# A nanobody against an SCP2 domain, substitution by substitution

An arginine on one of the target's helices lies at the heart of this binding site, met by a tyrosine, a serine and a histidine of the starting nanobody. The target is an SCP2 domain-containing protein from Acidimicrobiia, and the mostly helical site mixes charged and hydrophobic side chains.

Target sequence: MTAARPPADMPVFPSDEWVDWLDAALSECRVDDSVGLVLEYHASDDDGSVFCWHVRIASGRVSAAVGRAGEAHGQPVLTLASDRDTAQAIAIEGESAQRAFAEGRLRFSGDPRLLLAARPAMEAIGAVLAGAD

Starting nanobody (VHH): EVQLVESGGGVVQPGGSLRLSCAASGFSIRDHEMYWYRQAAGIERELIASIDTYGRKHYVKSVKGRFTISRDNSENTMYLQMNSLRAEDTGLYYCATLFIDPEREEWELHWGQGTLVTVSS

Folding the sequences together gives this model.
């Protein structure tokens, strides 16, 4: 799937409502039980404001929540920082995070091997956003 | 030692075709997302095509429909088929991939030396 169109009922990205909608849409998603990690996203706008959310992968499940992940759960965290357009391309339109990094549009903090481990979950998120295609 | 060696560049007339190769050694490309970059004079290197470990491909608009990236994991080689070449395609073409620097735990791009493509009448 090279590009996905957002479902008609998807809230405006980025927003707290979008993250809550995504979390609800992921409730039936299942991934490999052995994966335990967090992807934390920072999407910056031109005025310097940053919208932050995170995706948690644990126990075969995927969830999303507004804000920083923190370290209370003991899982490793990979932070993905980019401008808003890049964040939208990765989170909604299925652009490879590795390619965005290779183009200089994305910065990582934490162990980048986590992104490789998260790939099935990121593909599942992409399927949700494409409306079960 | 990790190495990427590009070949296949040359001089070609507009509308012509070239096939670039990227031979890798010191690692297996099957586990790597692979990239082609192009650098024209006075411009920063531009990523123009990528192919992931599942074979999914992506191209920038200026080359989509004219260039085809492919990989042959058994030969440890990536290719770029360039058709309908234009003057603006002139430049150095580099293959690249990402490695994790184990000491810093950071992604680092590794590049080949580049192969020159000149499109002129």

All structures and outcomes here are computed predictions, and none has been confirmed by experiment. Residues are numbered sequentially along each chain, not by an antibody scheme. Each trial makes one substitution in the parent sequence, meaning the best nanobody so far. CDR1, CDR2 and CDR3 are its binding loops.

## 1. Leu98→His

With Leu98→His in CDR3, predicted binding is much weaker. The leucine rests against the target's Gln98 and Phe101, whereas the histidine variant cannot be placed on the target with confidence. A polar ring is probably a poor partner for the oily face of a phenylalanine.

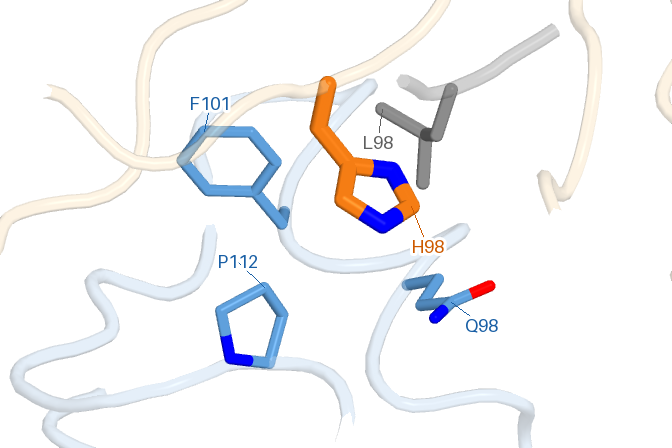
Leu98→His beside target Gln98, Phe101 and Pro112, with the old side chain in gray, the new one in orange and target residues in blue. Throughout, dashed lines are the polar contacts of just the one model drawn; the text follows the consensus of the predictions, so the two can differ.

## 2. Arg56→Glu

Arg56→Glu reverses a charge in CDR2, and the modelled interaction gets weaker. The arginine has no consistent partner here, and the variant's binding position is uncertain, so contacts do not explain the loss. Repulsion from the target's nearby Glu123 is one possibility.

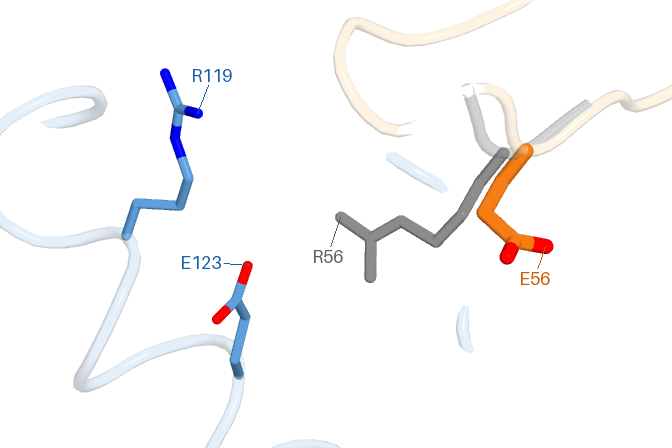
Arg56→Glu, shown with target Arg119 and Glu123.

## 3. Tyr35→Arg

The CDR1 variant Tyr35→Arg is expected to be a much weaker binder. The tyrosine lies against target Arg99 and Ala102, and no reliable complex emerges with arginine. Losing the flat ring is a likely cause, perhaps compounded by putting a positive charge beside Arg99.

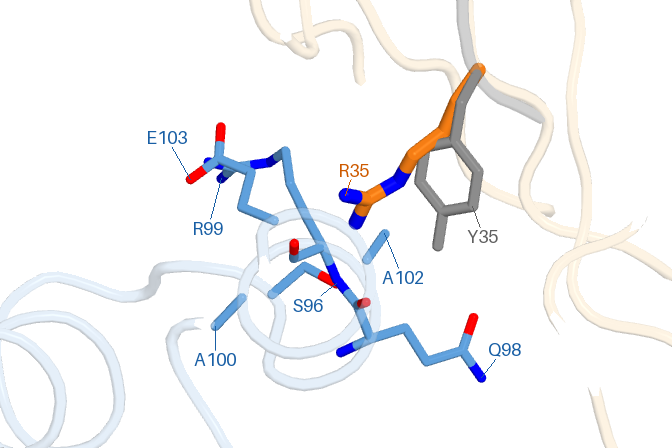
Tyr35→Arg laid onto the parent's pose, with target residues including Gln98, Arg99 and Ala102.

## 4. Tyr54→Phe

Tyr54→Phe removes a hydroxyl from CDR2 and leaves predicted binding about the same. Tyrosine leans on target Arg119, while phenylalanine only grazes Glu123. The hydroxyl seems to add little at this stage, and the parent sequence keeps its tyrosine.

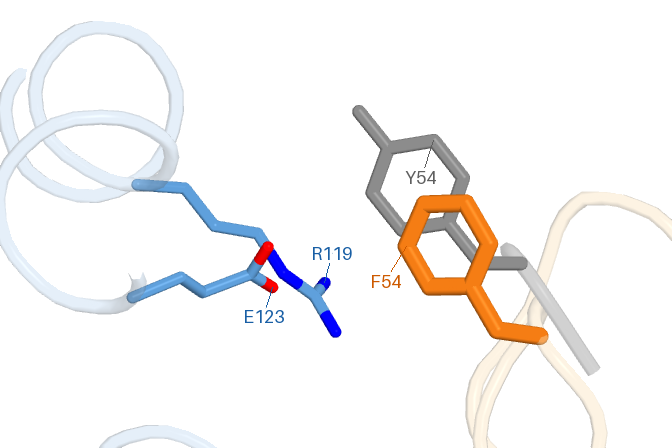
Tyr54→Phe near target Arg119 and Glu123.

## 5. Ser50→Met

The modelled interaction gets far weaker with Ser50→Met in CDR2. Serine hydrogen-bonds to target Arg99, and the methionine variant finds no convincing fit. The longer, nonpolar side chain probably crowds the space that the arginine occupies.

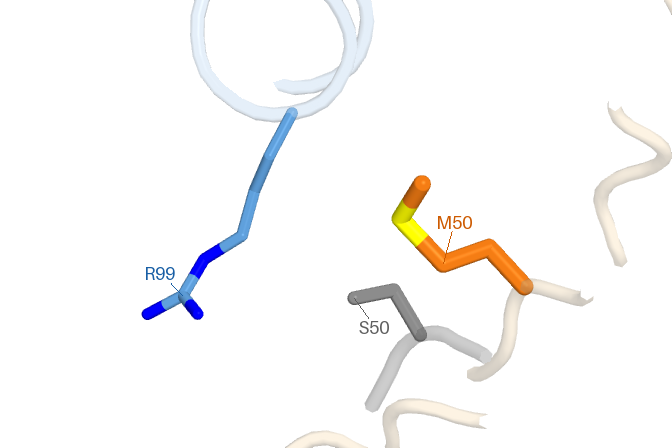
Ser50→Met next to target Arg99.

## 6. Glu105→Leu

After Glu105→Leu in CDR3, predicted binding is stronger. The glutamate holds its negative charge close to the target's Asp111, which is also negative, whereas leucine settles against that residue. The gain plausibly comes from relieving repulsion, with some help from packing. Leu105 joins the parent sequence.

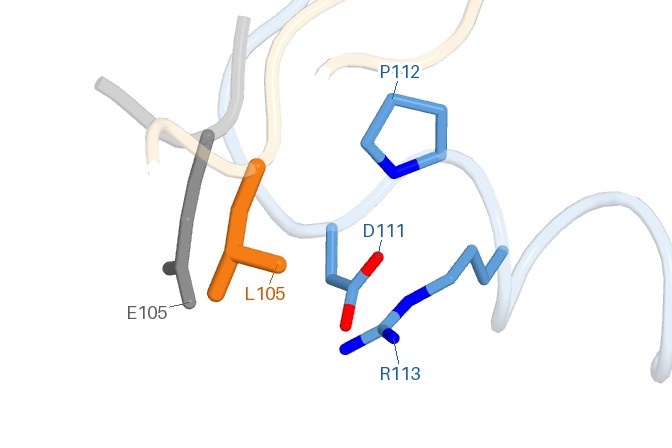
Glu105→Leu with target Asp111, Pro112 and Arg113.

## 7. Arg56→Ser

Arg56→Ser in CDR2 leaves the modelled interaction essentially unchanged. Neither side chain holds a lasting contact, although the binder's Ser50 gains packing against target Arg99. Since a neutral residue is tolerated, the loss in trial 2 probably owes more to the added negative charge than to the missing arginine. Arg56 stays.

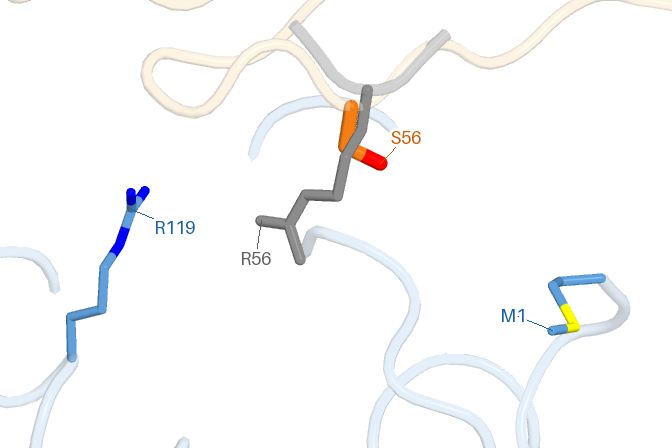
Arg56→Ser, drawn with target Met1 and Arg119.

## 8. Leu105→Phe

With Leu105→Phe in CDR3, the nanobody is expected to be a far weaker binder. Leucine's packing against target Asp111 gives way to glancing contacts with Gly110, Pro112 and Arg113. Elsewhere, binder Trp107 loses touch with target Leu115, while binder Tyr54 gains a hydrogen bond to target Glu123. The bulky ring may nudge CDR3 out of its seat, costing more than the new bond returns.

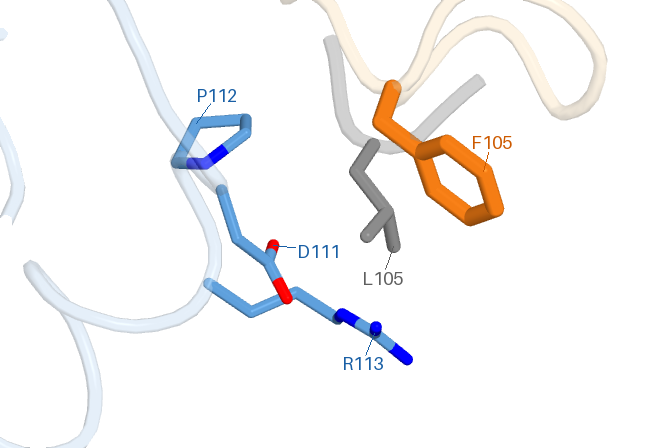
Leu105→Phe alongside target Asp111, Pro112 and Arg113.

## 9. Ile100→Met

Predicted binding is much weaker for Ile100→Met in CDR3. Both side chains sit against target Pro112 and Arg113, so the contacts leave the difference unexplained. Isoleucine, which branches near the backbone, may hold the loop more firmly than flexible methionine does.

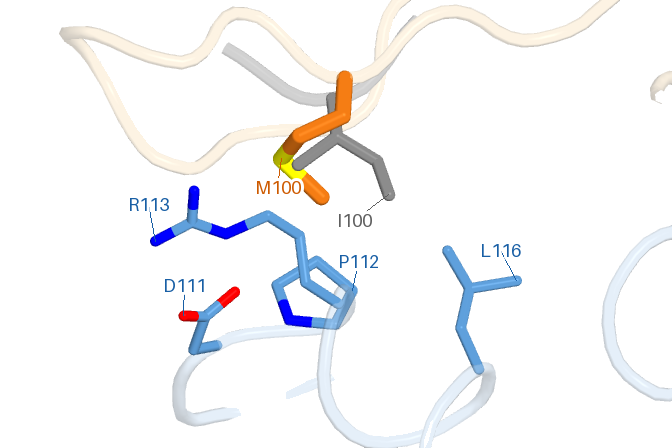
Ile100→Met with target Asp111, Pro112, Arg113 and Leu116.

## 10. Leu98→Gln

Leu98→Gln in CDR3 makes the modelled interaction much weaker. Leucine's snug contact with target Gln98 and Phe101 is replaced by a complex too uncertain to interpret. Histidine and glutamine differ in shape but are both polar, which suggests that this position needs a hydrophobic side chain.

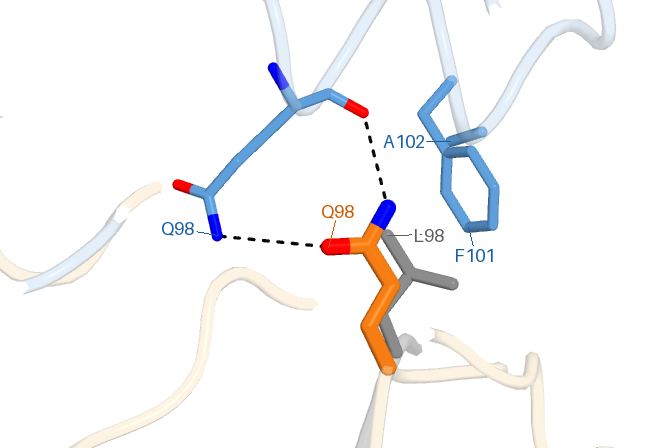
Leu98→Gln beside target Gln98, Phe101 and Ala102.

## 11. Thr53→Ile

The CDR2 variant Thr53→Ile is expected to be a stronger binder. Threonine hydrogen-bonds to target Arg119 in the starting design but has no stable contact in the current parent sequence. Isoleucine packs against Arg119, plausibly using the hydrocarbon stretch below the arginine's charged tip.

In addition, binder Arg56 forms a salt bridge with target Glu123, and binder Trp107 reaches target Leu116. Part of the benefit may therefore come from a resettling of the wider interface. Ile53 is carried forward.

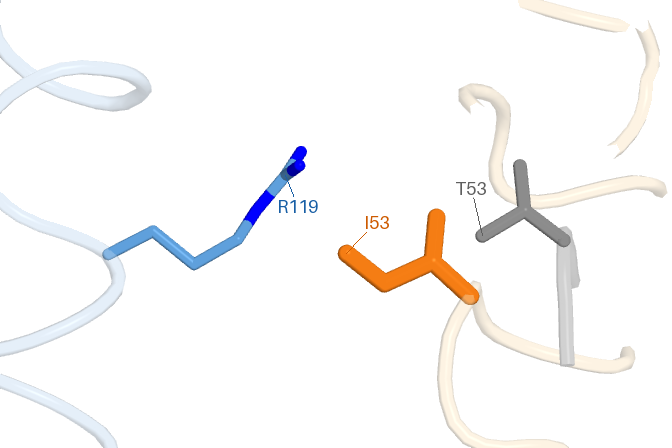
Thr53→Ile next to target Arg119.

## 12. Tyr35→Val

Following Tyr35→Val in CDR1, predicted binding is far weaker. In this parent sequence, the tyrosine hydrogen-bonds to the backbone of target Gln98 as well as covering Arg99 and Ala102. The variant has no dependable placement, presumably because valine has neither the reach nor the hydroxyl to do those jobs.

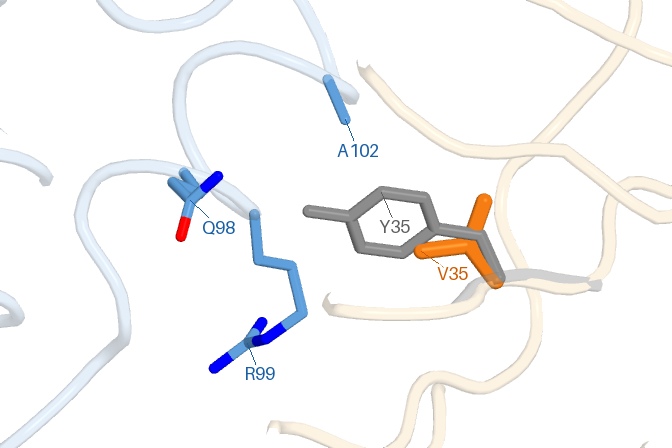
Tyr35→Val superimposed on the parent's pose, with target Gln98, Arg99 and Ala102.

## 13. Tyr35→Leu

Tyr35→Leu puts a longer aliphatic side chain at the same site, and the modelled interaction gets much weaker. No trustworthy arrangement replaces the tyrosine's hold on the target helix. Hydrophobic bulk alone appears insufficient here.

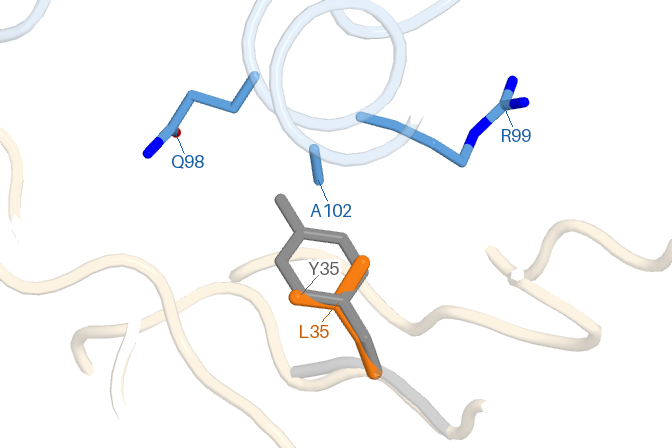
Tyr35→Leu overlaid on the parent's pose, beside target Gln98, Arg99 and Ala102.

## 14. Tyr35→Thr

A nanobody carrying Tyr35→Thr is expected to be a much weaker binder, and its position on the target is unresolved. Threonine has a hydroxyl, but probably on too short a side chain to reach the backbone of target Gln98. Together, the substitutions here point to a need for tyrosine's ring, its far-reaching hydroxyl, or both.

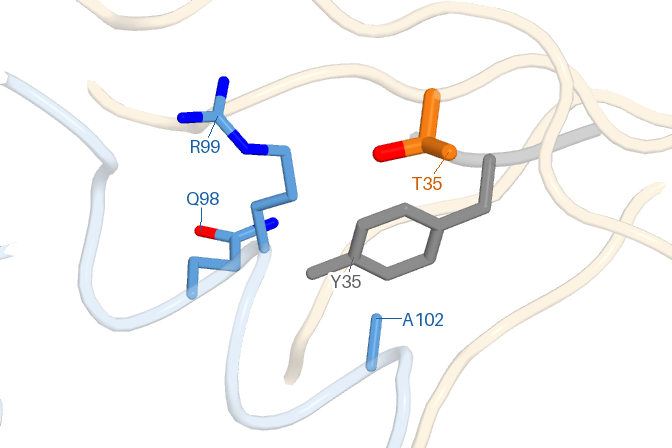
Tyr35→Thr with target Gln98, Arg99 and Ala102.

## 15. Glu106→Phe

Glu106→Phe in CDR3 makes predicted binding far weaker. The glutamate only brushes target Pro112, yet the variant yields no credible complex. Such a light contact does not account for the loss, so the residue may matter for the shape of the loop.

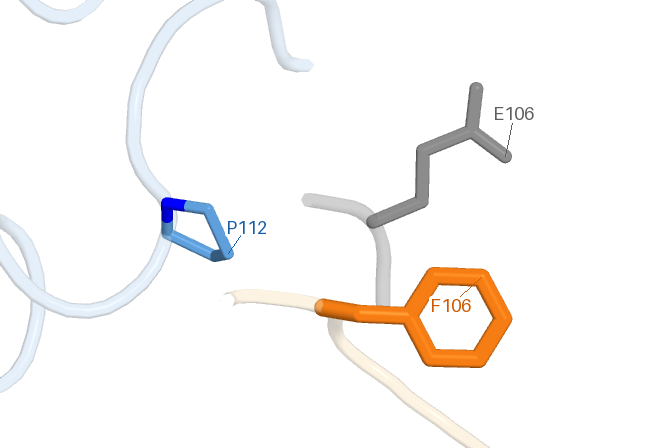
Glu106→Phe near target Pro112.

## 16. Pro102→Glu

With Pro102→Glu in CDR3, the modelled interaction gets stronger. Proline makes no persistent contact, whereas glutamate forms a salt bridge with target Arg113. This charge pair is the likeliest source of the gain, though removing proline may also free the backbone. Glu102 is kept.

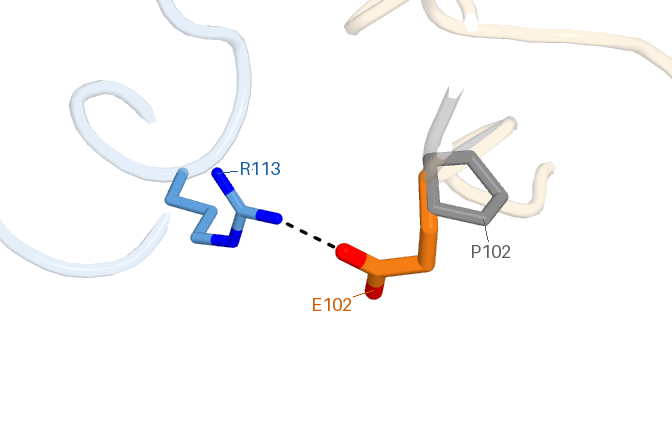
Pro102→Glu beside target Arg113.

## The resulting design

The best design of the series combines Glu105→Leu, Thr53→Ile and Pro102→Glu. It is expected to be a much stronger binder than the starting nanobody, and its interface is predicted with confidence.

Final sequence: EVQLVESGGGVVQPGGSLRLSCAASGFSIRDHEMYWYRQAAGIERELIASIDIYGRKHYVKSVKGRFTISRDNSENTMYLQMNSLRAEDTGLYYCATLFIDEERLEWELHWGQGTLVTVSS

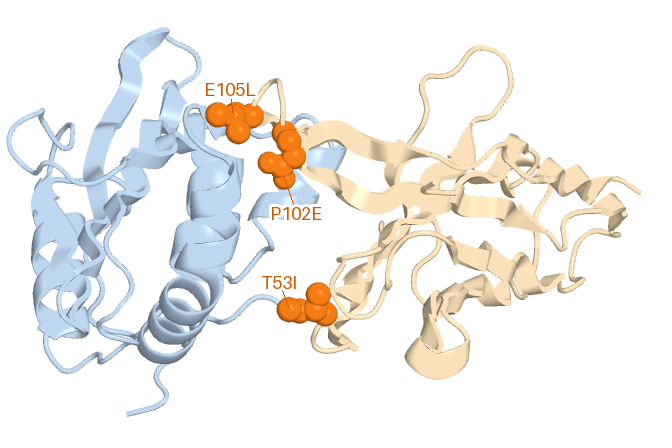
The whole final complex, with the target in pale blue, the binder in pale orange and the side chains that differ from the start as orange spheres.

## What this target wants from a binder

Along the target helix bearing Arg99, the predictions favor tyrosine at binder position 35, a small residue such as serine at 50, and hydrophobic leucine at 98. The binder's Glu33, Tyr37 and His58 add hydrogen bonds in this region, and Leu47 and Leu109 add packing. Binder Trp107 spans the hydrophobic patch of target Phe101, Phe108, Pro112, Leu115 and Leu116. No trial varies the tryptophan or these supporting residues, so their importance is inferred from structure alone.

Around target Asp111, Pro112 and Arg113, the favored binder residues are isoleucine at 100, glutamate at 102 and leucine at 105. That leucine is not among the final design's main contacts, so its value may lie in being uncharged and modest in size. Toward target Arg119 and Glu123, the predictions prefer isoleucine at binder position 53 and accept tyrosine or phenylalanine at 54. Arg56 pairs with Glu123 in the final complex, although serine is tolerated before that bridge forms.

The predictions argue against negative charge at binder positions 56 and 105, polar residues at 98, methionine at 50 or 100, phenylalanine at 105 or 106, and giving up the tyrosine at 35.